# Side-chain swaps in a nanobody against a DUF1292 protein

The target was a DUF1292 domain-containing protein from Methanobacterium.

Target sequence: MDKDEFVEQISKGQENVVGVEFDENEVDVVYDVTDPDTGEYDPLVVIDTANMAHEHKINGKLLSLNFFEDGDLRCARLCLNIDILNDDDLLL

Starting nanobody, numbered sequentially: QLQLVESGGGLVQAGGSLRLSCTASGSAFYMGWFRQGPGKEREFVAVIDLKYSTTYYVDSVKGRFTISRDNAKNTLYLQMNSLKSEDTAVYYCAAALFGEEGWEYWGKGTRVTVSS

Co-folded model of the target and the binder:
């Protein structure tokens, strides 16, 4: 799966993806996890993102999960060790 | 209908500890605790995922509060240590069944008063 196909697939599945960056066998996916009513971290979106990271950790693909602020946004960066040529594992 | 019943609230001195319980009539994907202090809006305290037991806390309670669950009893806990007067609130148990509609189910609350 090439880079454009990956971006399309992940953007279809998750409306809160605001960025995807590739570097060799690594991909960073950035999520907007802001509660629009309060401007703070949305606890359901945060915990759902952490569960997704946990599944990747079980599969040995997780490099990191970090939460950060970007202006008014509350964000999560999920960094994965992904072999794009073997993309059948990408959507786990 | 999912029903949530809290217990364990009471009066406690600052620096003390208290454990809240919430018995659920069924299962949910997420369960958590909120609180509403005098004259304040309801605020998030803690959440636990019932599949992986992943937890998340509001910054003001990190290191002092621990959320946990006893699956056999269908019971959610909030262990509150090193209590402060600003922790005084009505504490609500809440559940999100599938996550798509947010926090759909709420208990009636249990009052915690922290005296100095």
């Amino acid at each position: 799966m090439d880079k454009d196909e990956f971006v399309e697939q992940i953007s279809k599945g998750q409306e809160n993806v605001v960025g995807v960056e590739f570097d060799e066998n690594e991909v960073d996916v950035v999520y907007d996890v802001t509660d629009p009513d309060t401007g703070e971290y949305d606890p359901l979106v945060v915990i759902d993102t952490a569960n997704m990271a946990h599944e990747h950790k079980i599969n040995g693909k997780l490099l990191s999960l970090n939460f950060f602020e970007d202006g008014d946004l509350r964000c999560a960066r999920l960094c994965l060790n992904i072999d794009i040529l073997n993309d059948d594992d990408l959507l786990l | 209908q999912l029903q949530l019943v809290e217990s364990g609230g009471g009066l406690v001195q600052a620096g003390g500890s208290l454990r809240l319980s919430c018995t659920a009539s069924g299962s949910a994907f997420y369960m958590g605790w909120f609180r509403q202090g005098p004259g304040k809006e309801r605020e998030f305290v803690a959440v636990i995922d019932l599949k992986y037991s992943t937890t998340y806390y509001v910054d003001s309670v990190k290191g002092r509060f621990t959320i946990s669950r006893d699956n056999a009893k269908n019971t959610l806990y909030l262990q509150m240590n090193s209590l402060k007067s600003e922790d005084t609130a009505v504490y609500y148990c809440a559940a999100a069944l599938f996550g798509e509609e947010g926090w759909e189910y709420w208990g009636k609350g249990t009052r915690v008063t922290v005296s100095s």

All structures and outcomes below came from computational prediction, and none was confirmed by experiment.

## Binder loops along the target helix

The first step was Y30L, in the binder's first antigen-binding loop, CDR1. Y30 had rested against target L44 and I47 and hydrogen-bonded to D48. The model indicated impaired binding, so the starting design remained the template, the best design so far on which each swap was made. The variant could not be placed reliably, but leucine lacks both the ring and the hydroxyl, and either loss may have mattered.

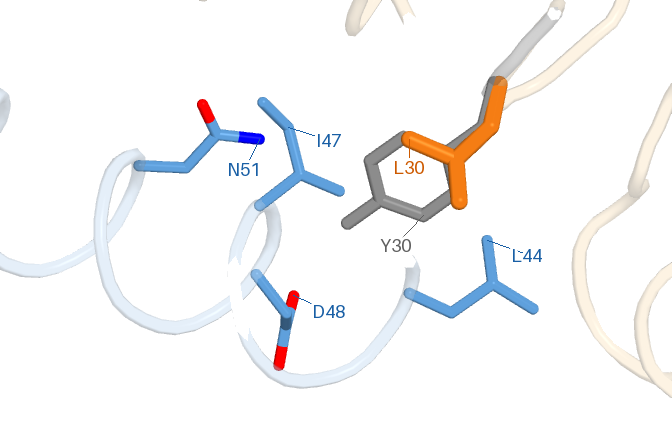
Y30L overlaid on the earlier pose, with the old side chain in gray, the new one in orange and target L44, I47, D48 and N51 in blue. The close-ups each come from a single predicted structure, whose polar contacts are dashed; the text counts only contacts that most of the models share.

Y56R replaced a binder tyrosine just past CDR2 that had touched target Y41, P43 and V46. It likely made a looser binder, by prediction, and was dropped. No dependable pose emerged. A flexible, charged arginine was probably a poor match for this largely nonpolar patch.

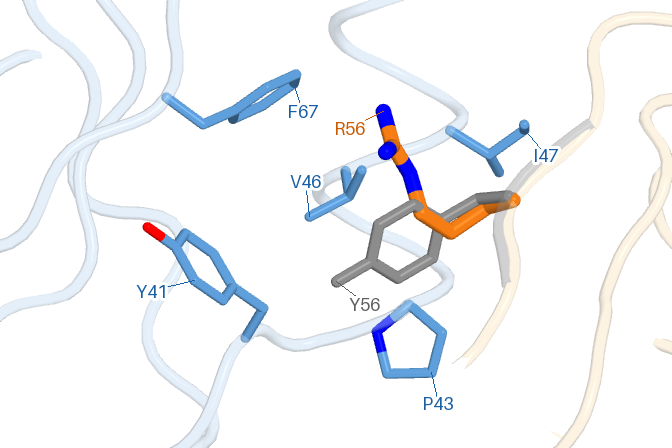
Y56R overlaid on the earlier pose, near target Y41, P43, V46 and I47.

G99P changed a CDR3 glycine that had only grazed target L44. In summary, the prediction was an improvement, and the variant became the template. P99 lay against target L44 and D48, although binder T54 lost its hydrogen bond to target N51. Proline may have helped by adding contact surface, stiffening the loop, or both.

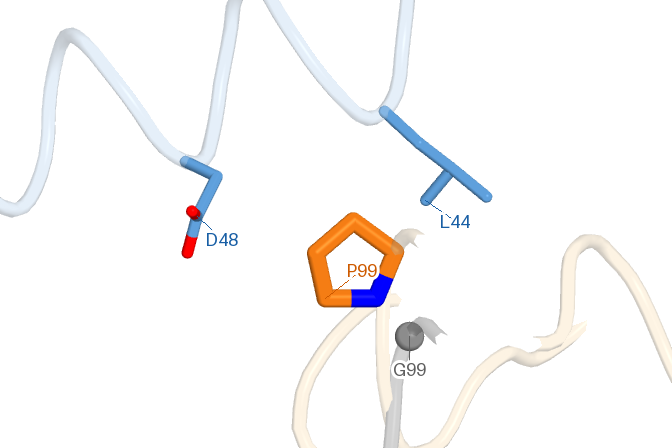
G99P beside target L44 and D48.

D49N/P99T altered two binder loops. D49, in CDR2, had hydrogen-bonded to target N51, while P99 had met target L44 and D48. The pair appeared detrimental to predicted binding and was set aside. The binder adopted a different pose, with N49 bonded to target D42 and T99 lacking a steady partner. Either swap could have upset the original arrangement.

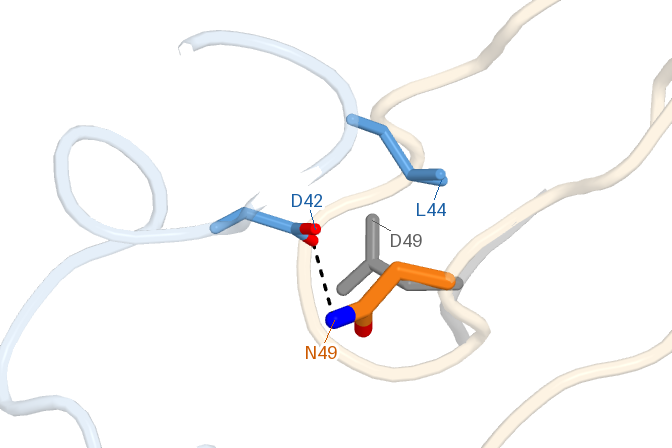
D49N near target D42 and L44, with the old binder overlaid on the new pose.

## Around target N51 and H54

Y52Q/T54Y fell within the CDR2 region. Binder Y52 had spanned target N51, H54, E55 and I58, with a hydrogen bond to E55, and binder T54 had touched target I47. Once both swaps were introduced, predicted binding became much weaker, and the template was kept. No reliable pose showed whether removing one ring or crowding in another was responsible.

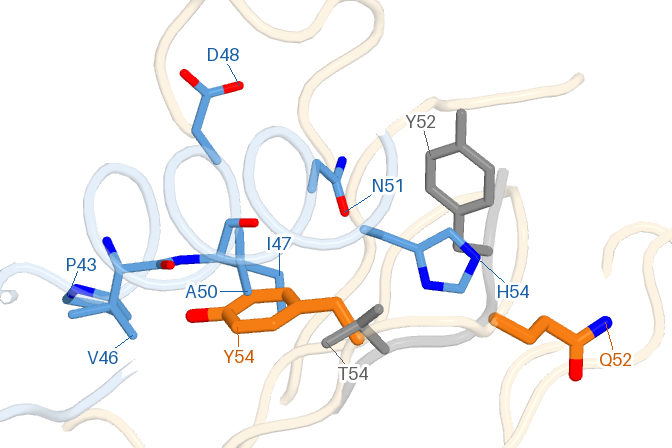
Y52Q/T54Y overlaid on the earlier pose, near target I47, A50, N51 and H54.

The next step, D49S/T54N, changed the binder aspartate bonded to target N51 and the threonine resting on target I47. Judged against the template, the variant's modelled hold was firmer, and both swaps were carried forward. S49 kept the bond to N51. Binder N54 settled against target A50 and hydrogen-bonded to its backbone, as well as to target N51 and H54. An amide can both donate and accept hydrogen bonds, which plausibly suited this site, though this step alone could not separate the swaps.

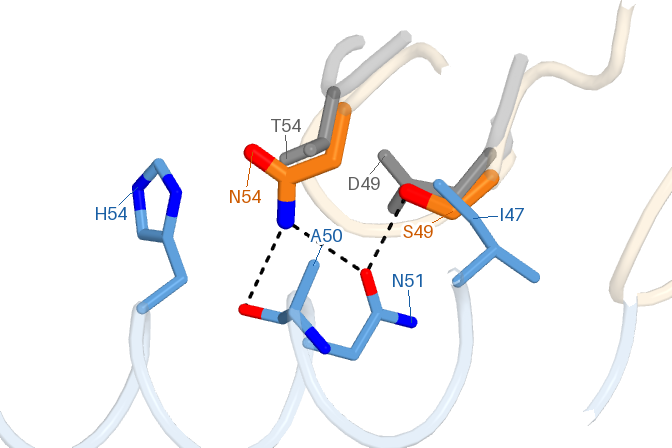
D49S/T54N with target I47, A50, N51 and H54.

Y52L/G102Y replaced the binder tyrosine bonded to target E55 and a CDR3 glycine that had brushed target L44. The model reported severely impaired binding, and neither swap was retained. The variant had no trustworthy placement. Leucine could not supply the tyrosine's hydrogen bond, and a ring at 102 may have lacked room, but their shares of the loss were unresolved.

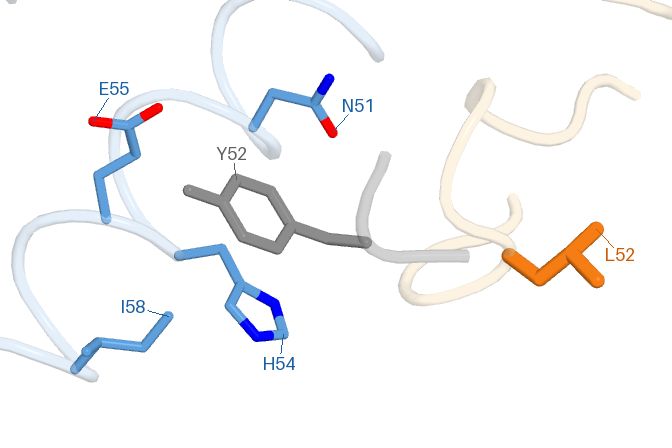
Y52L overlaid on the earlier pose, with target N51, H54, E55 and I58.

F29M changed a CDR1 residue that had made no consistent contact with the target. The prediction was that it likely made a tighter binder, and it joined the template. M29 lightly touched target D48 and N51, and neighbouring binder Y30 gained contact with N51. Binder N54, however, lost its packing against target A50 and its bond to N51. The flexible methionine may have let Y30 settle better, although these mixed changes did not fully explain the gain.

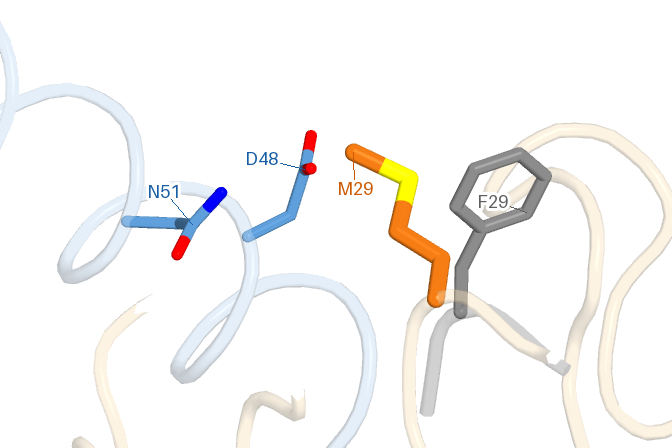
F29M beside target D48 and N51.

N54T restored the binder's starting threonine where asparagine had bonded to target H54 and the backbone of A50. The computed result amounted to a setback, so N54 stayed. Threonine only skimmed target I47, N51 and H54, its shorter, branched side chain apparently unable to make the same bonds. This single swap suggested that asparagine had contributed to the gain from D49S/T54N.

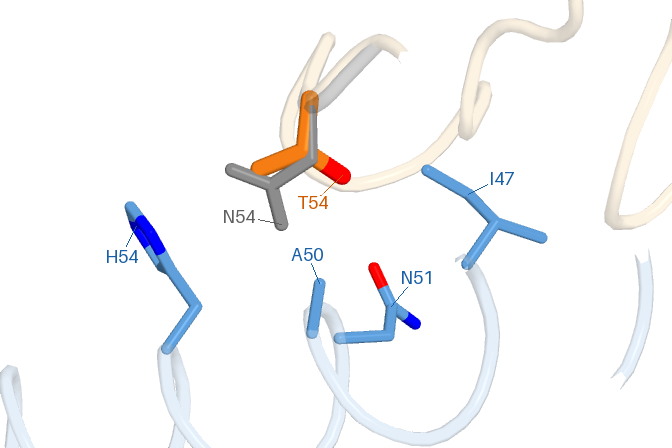
N54T with target I47, A50, N51 and H54.

## From target L44 to E55

G102F put an aromatic ring on the binder position that had made only glancing contact with target L44. It appeared strongly detrimental to modelled binding and was discarded. F102 still scarcely reached L44, while the pose shifted, parting binder Y30 from target N51 and binder P99 from target D48. The loop probably depended on glycine's small size or backbone freedom, which would also fit the Y52L/G102Y result.

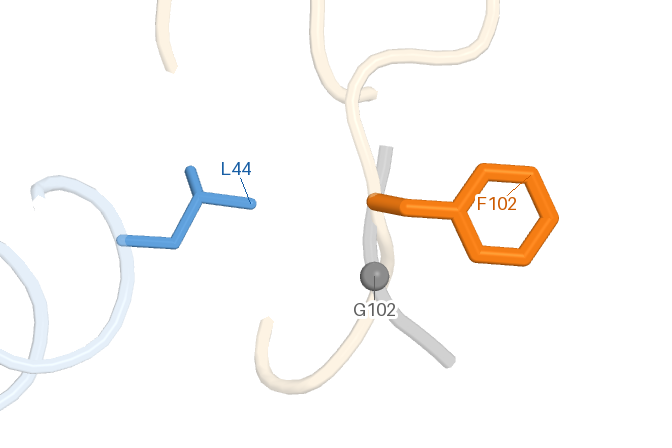
G102F beside target L44.

S49D returned aspartate to the binder position where serine had hydrogen-bonded to target N51. With this swap introduced, the binder was predicted to be neither tighter nor weaker, and the template kept S49. D49 preserved the bond and added packing against target I47 and N51. Either small polar residue seemed adequate, pointing again to T54N as the useful half of D49S/T54N.

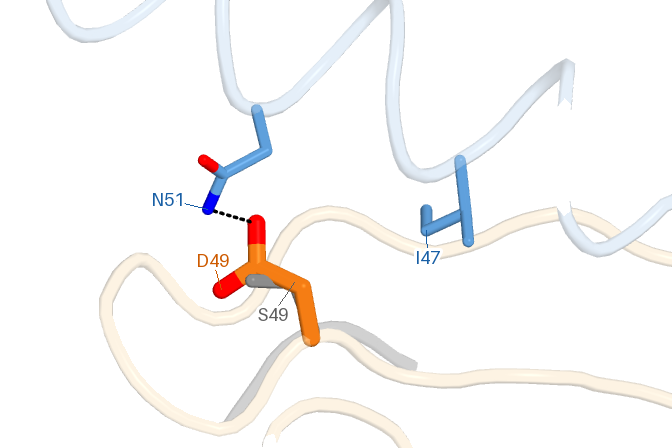
S49D with target I47 and N51.

S49R/Y52F changed two binder hydrogen-bonding residues, the partners of target N51 and E55 respectively. Compared with the template, its predicted hold was far looser, and it went no further. The model found no convincing pose. Arginine may have been too long for the serine's site, and phenylalanine lacked the hydroxyl for E55, but neither cause was isolated.

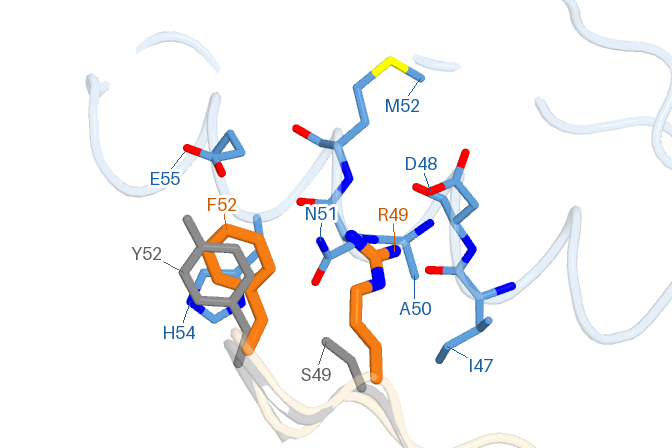
S49R/Y52F overlaid on the earlier pose, near target I47, N51, H54 and E55.

Y30L/Y52K exchanged the binder tyrosines that had lain along the helix and bonded to target D48 and E55. The model returned greatly impaired binding, leaving the template unchanged. New contacts could not be assigned with confidence. Lysine might seem a natural partner for E55, but any charge attraction apparently failed to compensate for losing both tyrosines.

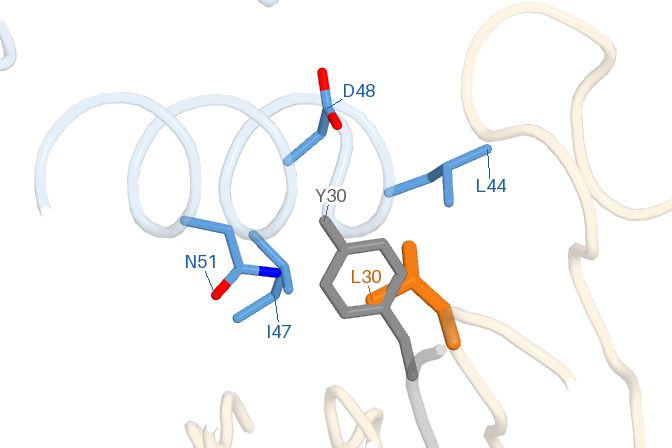
Y30L with target L44, I47, D48 and N51.

## The nonpolar patch around target P43 and L44

W103V shrank a CDR3 tryptophan that had leaned on target L44. According to the model, it likely made a much looser binder, so W103 was retained. The pose moved, V103 met target P43 and I47, and binder Y30 gained a hydrogen bond to target N51. These new contacts seemingly could not replace a broad indole ring against L44.

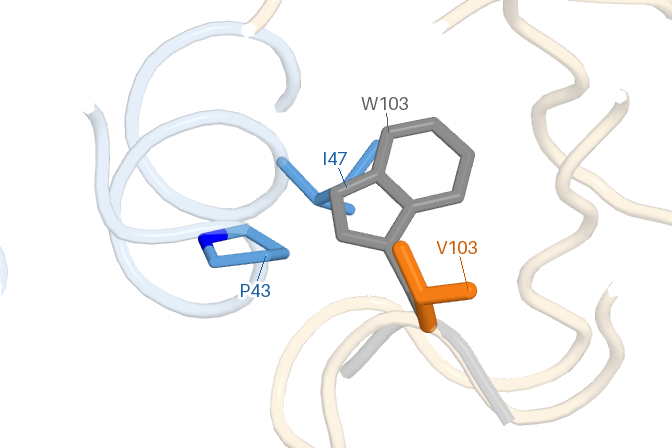
W103V near target P43 and I47, with the old binder overlaid on the new pose.

In T55S/A96Y, binder T55 had only brushed target I47, whereas A96, early in CDR3, had sat against target L44. The predicted outcome was a large setback, and the pair was rejected. No credible pose was obtained. Crowding by tyrosine in an alanine-sized space was a plausible cause, although a contribution from T55S could not be excluded.

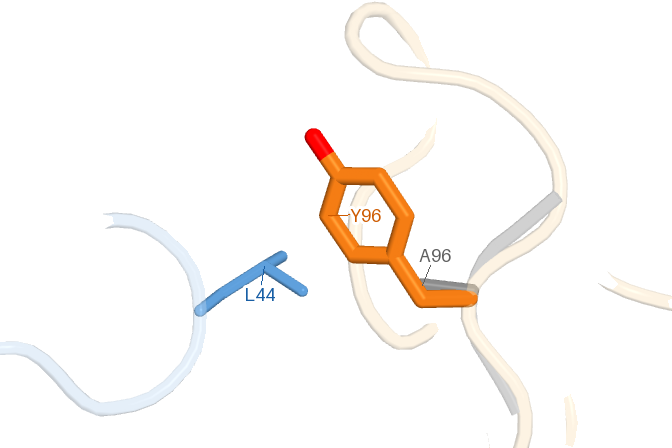
A96Y overlaid on the earlier pose, beside target L44.

Y56F removed the hydroxyl from the binder ring that had covered target P43 and V46. It appeared inconsequential for predicted binding, and the template kept Y56. F56 contacted target Y41 and V46, and binder N54 regained its packing against target A50. Together with Y56R, this suggested that the ring mattered here more than the hydroxyl.

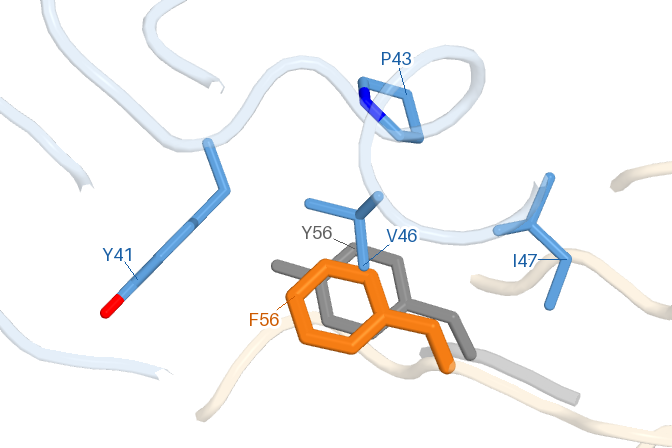
Y56F with target Y41, P43, V46 and I47.

W103D placed an aspartate where the binder's tryptophan had met target L44. Once it was introduced, the binder became far weaker in the prediction, and the swap was dropped. Its position on the target was uncertain. As with valine, lost aromatic surface was a likely cause, perhaps compounded by bringing a negative charge to a nonpolar spot on an acidic target.

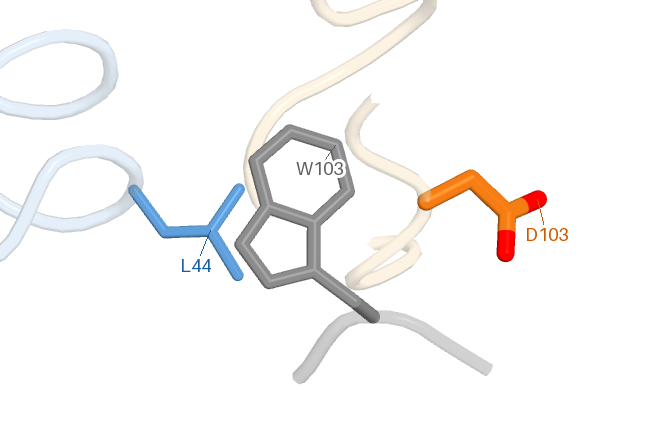
W103D beside target L44.

M29Q/Y56E replaced the binder methionine that had grazed target D48 and N51 and the tyrosine over target P43 and V46. Judged against the template, its computed hold was looser, and it was not adopted. Q29 had no stable contact, and E56 lay against target V46 and I47. Binder Y30 and N54 gained hydrogen bonds to target N51, but N54 lost its bond to target H54, and binder Y52 left target I58. A penalty for charge at 56 would agree with Y56R, though M29Q may also have contributed.

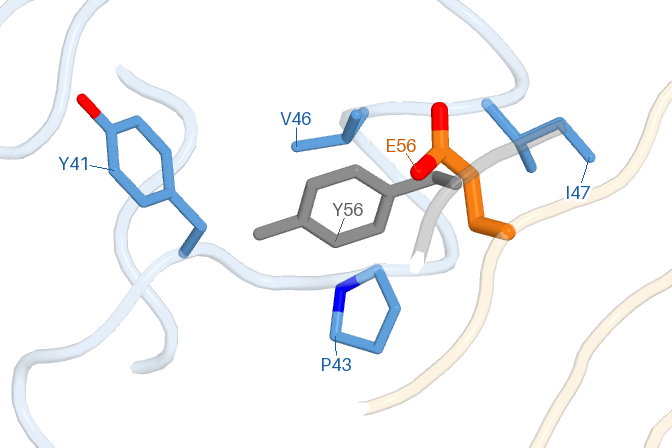
Y56E with target Y41, P43, V46 and I47.

## The interface as a whole

The best design carried F29M/D49S/T54N/G99P. It was predicted to bind far better than the start, with moderate confidence in the modelled interface.

Final sequence: QLQLVESGGGLVQAGGSLRLSCTASGSAMYMGWFRQGPGKEREFVAVISLKYSNTYYVDSVKGRFTISRDNAKNTLYLQMNSLKSEDTAVYYCAAALFPEEGWEYWGKGTRVTVSS

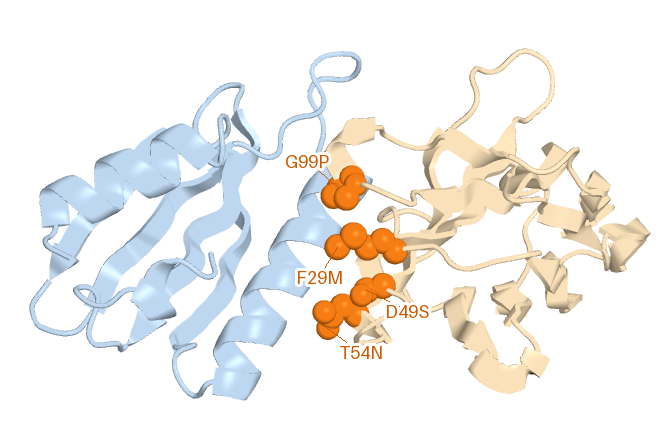
The final complex, with the target in pale blue, the binder in pale orange and side chains that differ from the start as orange spheres.

The predictions favored a binder that covered the target helix from P43 to I58, matching nonpolar surface at one end and hydrogen-bonding groups further along. At the nonpolar end, binder F44 and V47 met target P43 and I47, while a large W103 and a small A96 met target L44. Binder position 56 accepted either tyrosine or phenylalanine.

Along the polar stretch, the preferred binder had tyrosines at 30 and 52, each combining packing with a hydrogen bond to a target acid, D48 or E55. Binder K51 also formed a salt bridge with E55, although it was never varied. The model favored serine or aspartate at binder position 49, asparagine at 54, methionine at 29 and proline at 99.

The predictions argued against shrinking binder W103, adding bulk at G102, replacing Y30 with leucine or placing a charge at 56. Replacing Y52 or putting large residues at 49 or 96 also looked unfavorable, though that evidence came only from paired swaps.